# Mutational analysis of a nanobody designed against a bacterial RidA family protein

Target, a bacterial RidA family protein: MGAQTQAVMRNIEVALKAVSAGWGDVVRRTIYTLHPTEFEVITAAIESVWGSQEHPAQTIIGVTGLAVSGLLIEIDVTAAVTRLVM

Starting nanobody, numbered sequentially: QVQLVESGGGSVQAGGSLRLSCAASGVSSGNYLLGWFRQAPGKQREFVAAISWDTGRTYYADSVKGRFTITRDNAKNTMYLQMDSLKPEDTAVYYCNALKFRGQQIAKSYWGQGTQVTVSS

Computed backbone of the complex, before any changes:
């Protein structure tokens, strides 16, 4: 669980950087997992990657399966990016 | 106000042991997960171990299972990390962390200043 959660969060970091966003721009985190009662280890793994003291609203949803065999977790984020015209 | 102060870091030879302490002032029972993270130079910060402050349930990274033991002393508001069978790969700055929950949400996170652990071969 923890290693997959860290990998997902690192991929999200890459995606955020691609649009000039950071962890502080994330306004929502949605977690889909086969094991929702493992939320403490999921949260610890998120914290290991997370670069802000503030955490967004979070929903953890238990699912019966994920699209790829062996996946335990998928995480979506929504970011609000402010564009300044210089 | 939650404040976290790490101690017990130092240098040790491979196969040796160290015990880290985290004095966690302002932490009340319930709604907290306390833990240890580490960061080696040029590497990303990684999770080491965590303990639920209310239930005492423990969590470990696979790389430290069987070697490290996390405990708490509620009377002293202190968390401990016993590190045995240390390897050079365990060399890092170790950070104490506290996550405050509101239900299933993370309300706030807190970090200590870090303590250096060096394991020489």
């Amino acid at each position: 669980m923890g290693a997959q959660t860290q990998a997902v969060m690192r991929n999200i970091e890459v995606a955020l950087k691609a649009v000039s966003a950071g962890w502080g721009d994330v306004v929502r985190r949605t977690i889909y997992t086969l094991h929702p009662t493992e939320f403490e280890v999921i949260t610890a793994a998120i914290e290991s990657v997370w670069g802000s003291q503030e955490h967004p609203a979070q929903t953890i949803i238990g699912v019966t399966g994920l699209a790829v065999s062996g996946l335990l977790i998928e995480i979506d984020v929504t970011a609000a990016v402010t564009r300044l015209v210089m | 106000q939650v404040q976290l102060v790490e101690s017990g870091g130092g240098s040790v030879q491979a196969g040796g042991s160290l015990r880290l302490s985290c004095a966690a002032s302002g932490v009340s029972s319930g709604n907290y997960l306390l833990g240890w993270f580490r960061q080696a130079p040029g590497k990303q910060r990684e999770f080491v171990a965590a303990i639920s402050w209310d239930t005492g349930r423990t969590y470990y990274a696979d790389s430290v299972k069987g070697r490290f033991t996390i405990t708490r002393d509620n009377a002293k508001n202190t968390m401990y990390l016993q590190m045995d069978s240390l390897k050079p790969e365990d060399t890092a700055v170790y950070y104490c962390n506290a996550l405050k929950f509101r239900g299933q949400q993370i309300a706030k996170s807190y970090w200590g200043q870090g303590t250096q652990v060096t394991v020489s071969s």

All structures and effects on binding were computed predictions, not measurements.

## 1. S52D and R57W

Judged against the starting design, the S52D/R57W variant's predicted hold on the target was looser. These CDR2 positions had only grazed the target's E40 and T37, respectively, yet the variant could not be placed reliably. Aspartate may have repelled E40, although the bulky tryptophan could also have contributed.

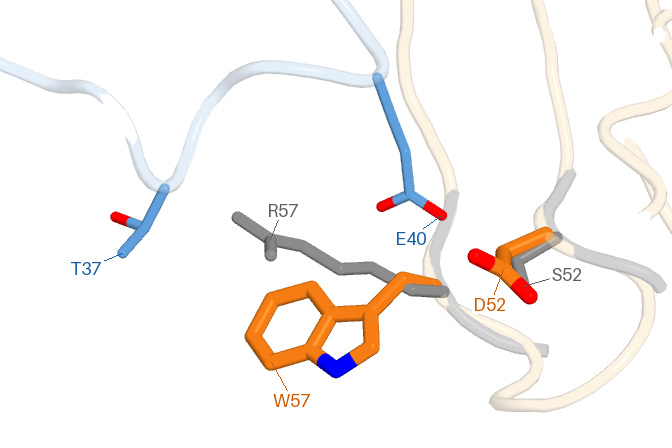
S52D and R57W laid onto the earlier pose near T37 and E40, with old side chains gray, new ones orange and target residues blue. The close-ups each come from a single predicted structure, whose polar contacts are dashed; the discussion ignores those that don't recur across predictions.

## 2. S109A

S109A was expected to leave binding about as it was. This CDR3 serine had hydrogen-bonded to the target's E47 and Q53 backbone, whereas alanine simply rested against E47. New contacts from the binder's S52 and F101 to target E40 may have compensated. The starting design was kept.

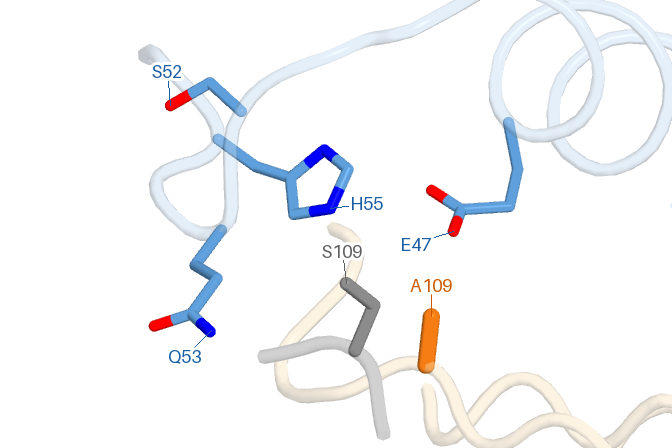
S109A beside target residues E47, S52, Q53 and H55.

## 3. N97A and K108S

For N97A with K108S, the predicted effect on binding was unfavorable. The pair removed CDR3's hydrogen bond from N97 to target E47 and its salt bridge from K108 to target E54, and no dependable pose remained. Either loss could have been responsible.

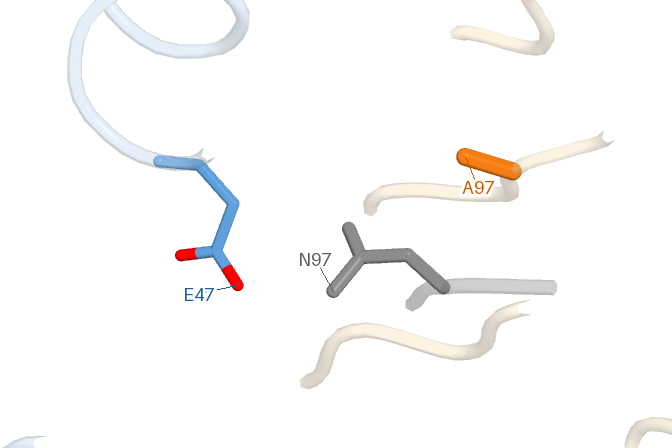
N97A beside target E47.

## 4. S52D

With S52D alone, engagement with the target was predicted to be impaired. The binding mode again became uncertain, so tryptophan was not needed for the effect seen in round 1. Repulsion between aspartate and the target's E40 was the likely cause.

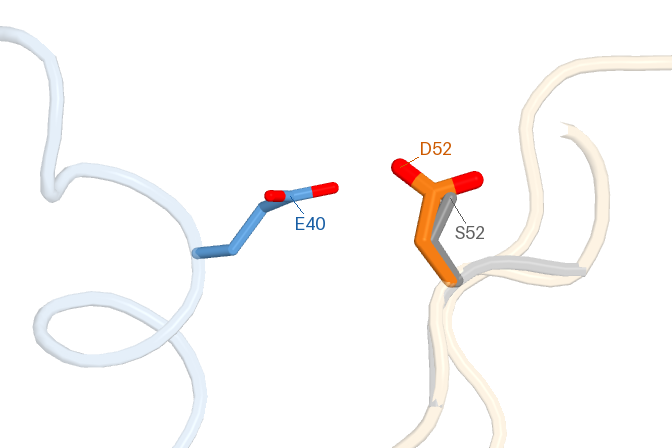
S52D laid onto the earlier pose near target E40.

## 5. S52H and A107V

S52H and A107V together yielded a tighter predicted binder. Histidine, like serine, only brushed the target's E40, while valine gave CDR3 a light contact with target E54. Elsewhere, framework R45 gained a hydrogen bond to the target's S48 backbone, N97 settled against target E47, and S109 paired backbones with target Q53. Neither mutation could be credited separately, and both were carried forward.

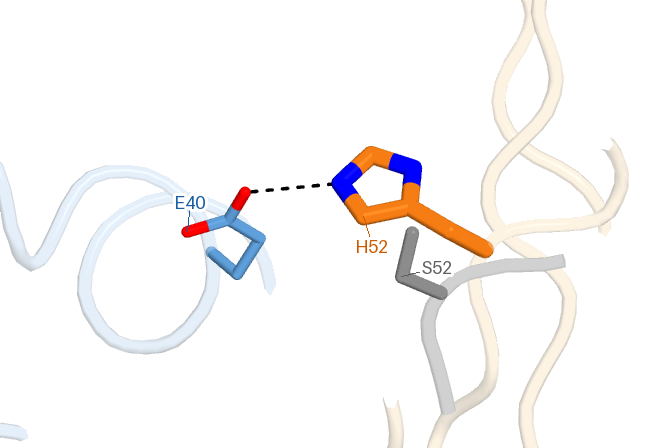
S52H beside target E40.

## 6. N97Y and Q104S

Against the new best design so far, the N97Y/Q104S variant's predicted hold was far looser, with no credible pose. N97 had bonded to the target's E47, while Q104 in CDR3 had followed the target strand from Q58 to I60, hydrogen-bonding at both ends. Tyrosine may have crowded E47, or serine may have been too short to support the strand contact.

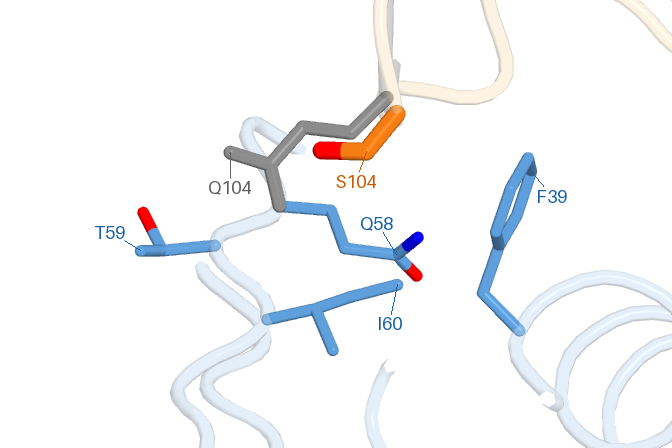
Q104S beside target residues F39, Q58, T59 and I60.

## 7. S109A

S109A, now applied to the design carrying H52 and V107, was expected to weaken binding. The serine's bonds to target E47 and Q53 gave way to glancing contacts with E47 and H55. N97 also lost its grip on E47, despite extra packing by L99. The contrast with round 2 suggested that the serine's value depended on the surrounding network.

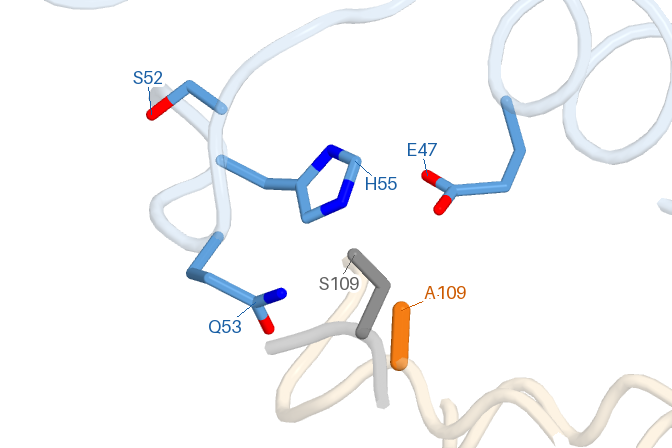
S109A near target residues E47, S52, Q53 and H55.

## 8. N97K

For N97K, the computed verdict on binding was unfavorable. Lysine replaced the hydrogen bond to target E47 with a salt bridge, but the pose shifted. Despite some new contacts, framework F37 left the target's A44 and S48, and framework Q44 stopped resting against target R10. The longer side chain apparently bought its charge pair at the expense of the wider fit.

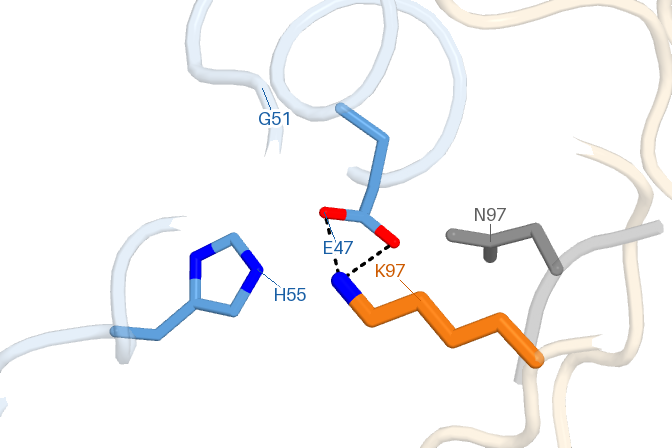
N97K beside target residues E47, G51 and H55.

## 9. L99E and Y110K

With L99E and Y110K in CDR3, engagement was predicted to be severely impaired, and the complex could not be modelled with confidence. L99 had lain against the target's E47, whereas Y110 had made no lasting contact. Placing glutamate against glutamate was the more obvious liability, though it was not tested alone.

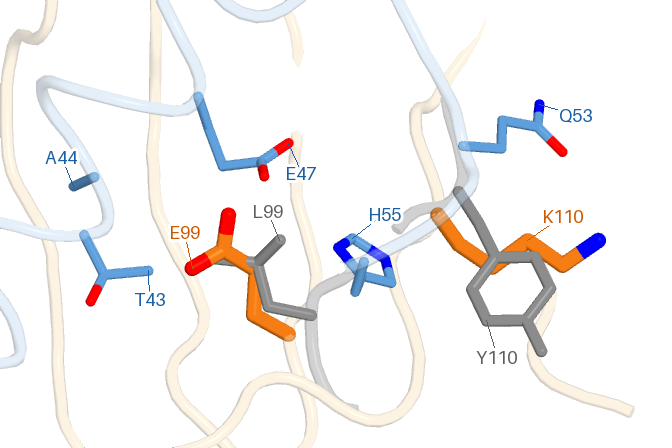
L99E and Y110K near target residues T43, A44, E47, Q53 and H55.

## 10. L33H and Y59K

L33H with Y59K yielded a looser predicted binder. L33 in CDR1 and Y59 in CDR2 had both leaned on the target's E40, with tyrosine also hydrogen-bonding to it. Neither replacement kept a stable contact, and Q104 loosened from the target strand. A new salt bridge from the binder's R57 to E40 apparently could not compensate.

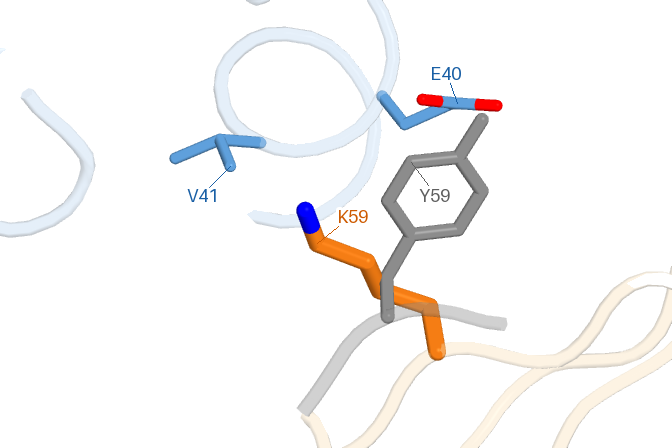
Y59K beside target residues E40 and V41.

## 11. F101Y

Judged against the best design so far, the F101Y variant's predicted hold was firmer. This CDR3 ring had contacted the target's F39 and T43. Tyrosine kept only F39 and formed no new hydrogen bond to the target, so the contacts did not explain the gain. F101Y was carried forward.

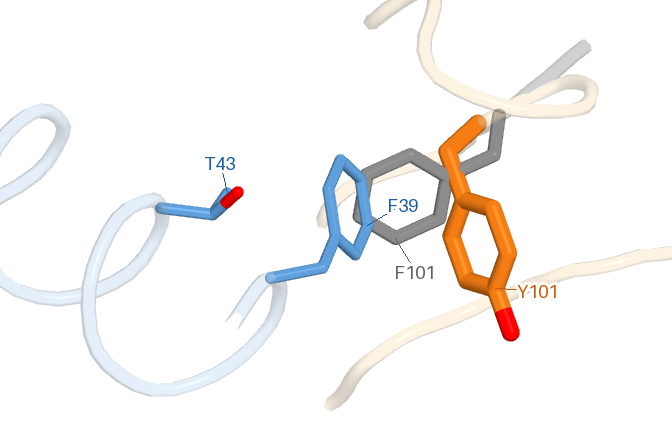
F101Y beside target residues F39 and T43.

## 12. G103Q

G103Q was expected to leave binding essentially unchanged. Glycine and glutamine alike only skimmed the target's F39, suggesting that this CDR3 position offered room but little to grip. Glycine was retained.

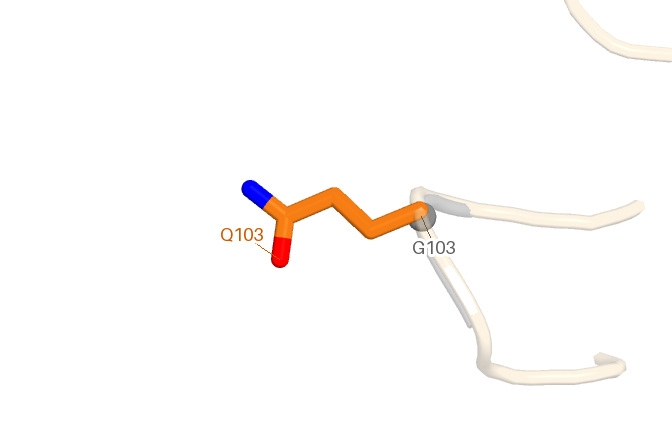
G103Q, with no target residue close enough to be drawn.

## 13. S109D

For S109D, the predicted effect was strongly unfavorable. Serine now hydrogen-bonded to the target's E47 and H55 and to the backbone of its S52 and Q53. With aspartate, no reliable pose emerged, probably because a negative charge had entered this close polar network beside E47.

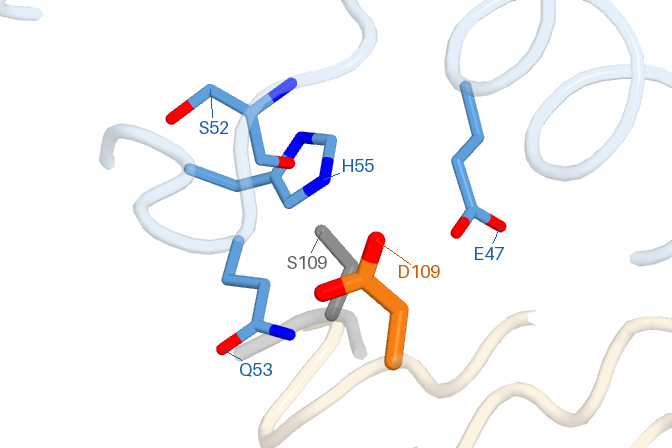
S109D among target residues E47, S52, Q53 and H55.

## 14. I106L

With I106L, engagement was predicted to be enhanced. Leucine preserved this CDR3 position's contacts with target T43 and H55 and also reached F39. Next to it, V107 formed a backbone hydrogen bond with H55 and K108 settled against target E54. Moving the side-chain branch outward seemingly seated the loop better, outweighing lost contacts at the binder's L33 and S109. I106L was carried forward.

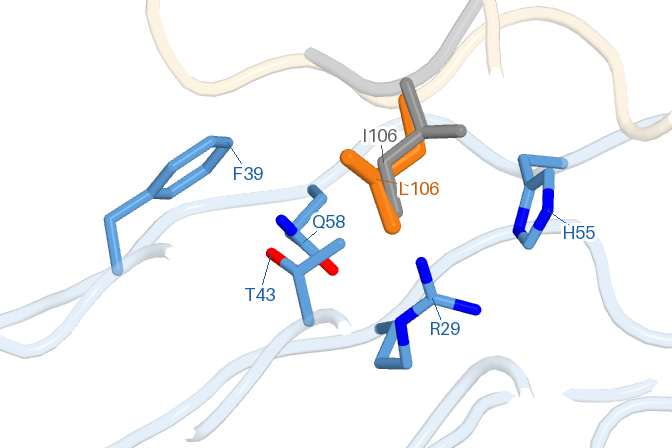
I106L among target residues R29, F39, T43, H55 and Q58.

## 15. S109E

S109E yielded a far looser predicted binder, with no trustworthy pose. It replaced the serine bonded to target E47, H55 and Q53. As with aspartate, an acid beside E47 was probably repelled, and the extra length offered no relief.

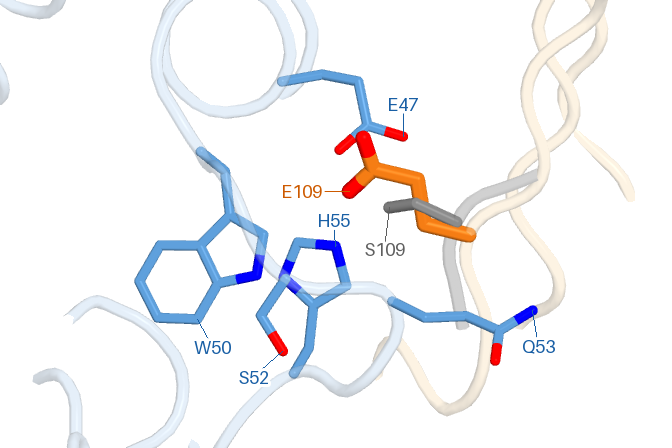
S109E laid onto the earlier pose near target residues E47, W50, S52, Q53 and H55.

## 16. L99F and G103R

Relative to the best design so far, the L99F/G103R variant's predicted hold was far looser. Phenylalanine reached the target's T43 as well as E47, while arginine merely grazed target F39. However, N97 lost E47, and R45 lost its bond to the target's S48 backbone. Crowding by the ring was plausible, particularly as position 103 had tolerated glutamine, but arginine could not be excluded.

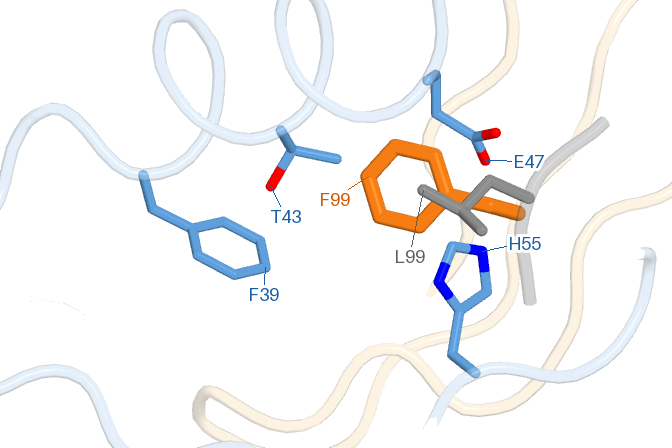
L99F beside target residues F39, T43, E47 and H55.

## 17. T58I and L106I

T58I with L106I was expected to weaken binding. The binder's position 58, in CDR2, had no steady target contact with either side chain. Restoring I106 gave up the contact with target F39, along with V107's bond to target H55 and K108's packing against target E54. This mirrored round 14 and pointed to the reversion as the likely cause.

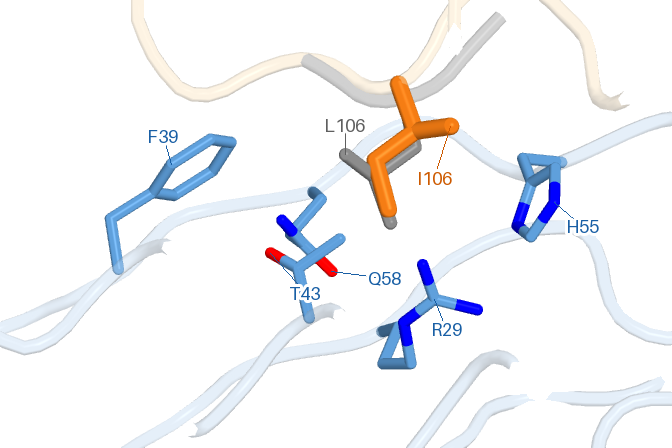
L106I among target residues R29, F39, T43, H55 and Q58.

## 18. H52K and Q104L

For H52K with Q104L, the computed verdict was neutral. Lysine formed a salt bridge with target E40, to which histidine had by now been hydrogen-bonded. Leucine kept the backbone bond to target Q58 but exchanged T59 and I60 for F39. These trades may have been even or may have offset one another, and neither mutation was kept.

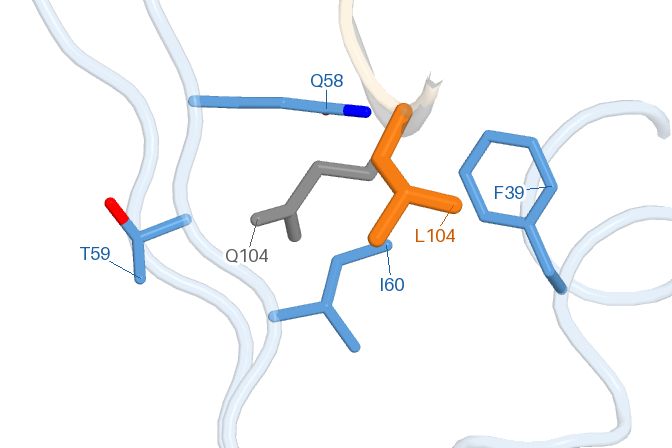
Q104L beside target residues F39, Q58, T59 and I60.

## 19. N31K

With N31K, engagement was predicted to be preserved. Neither side chain at this CDR1 position made lasting contact with the target, and Q104's loss of packing against target T59 had no evident cost. The mutation was not kept.

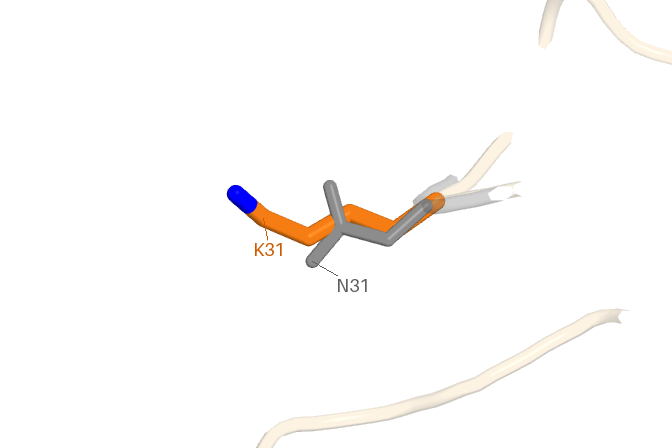
N31K, with no target residue near enough to be drawn.

## The final design and the target's preferences

The best design overall came from round 14 and carried S52H, F101Y, I106L and A107V. Its interface was modelled with confidence, and its predicted binding was far better than that of the starting design.

Final sequence: QVQLVESGGGSVQAGGSLRLSCAASGVSSGNYLLGWFRQAPGKQREFVAAIHWDTGRTYYADSVKGRFTITRDNAKNTMYLQMDSLKPEDTAVYYCNALKYRGQQLVKSYWGQGTQVTVSS

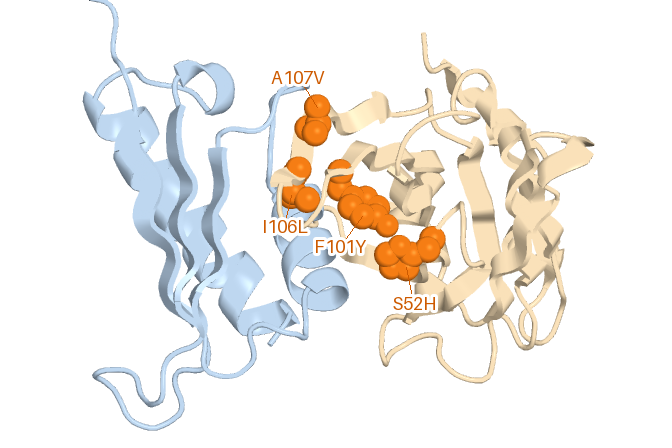
The final complex, with the target pale blue, the binder pale orange and side chains that differ from the start as orange spheres.

The predictions favored compact, uncharged side chains around the target's helical E47: N97 and S109 for hydrogen bonds, and L99 for packing. Target E40 was served by the binder's Y59 and H52, with lysine at 52 tolerated alongside Q104L. Leucine was preferred to isoleucine at 106, where it spanned target F39, T43 and H55, and tyrosine to phenylalanine at 101, for unclear reasons.

The rest of CDR3 followed the target's loop and strand, with Q104 and Q105 bonding at Q58, V107 to the backbone of H55, and K108 pairing with E54. Framework F37, F47 and W111, unchanged throughout, supplied aromatic packing against the target helix bearing A44, E47 and S48.

The predictions argued most clearly against acidic residues facing the target's glutamates, at binder positions 52, 109 and probably 99. They also disfavored longer or bulkier side chains at 97 and probably 99, where even a new salt bridge or extra packing came with a loss of surrounding contacts.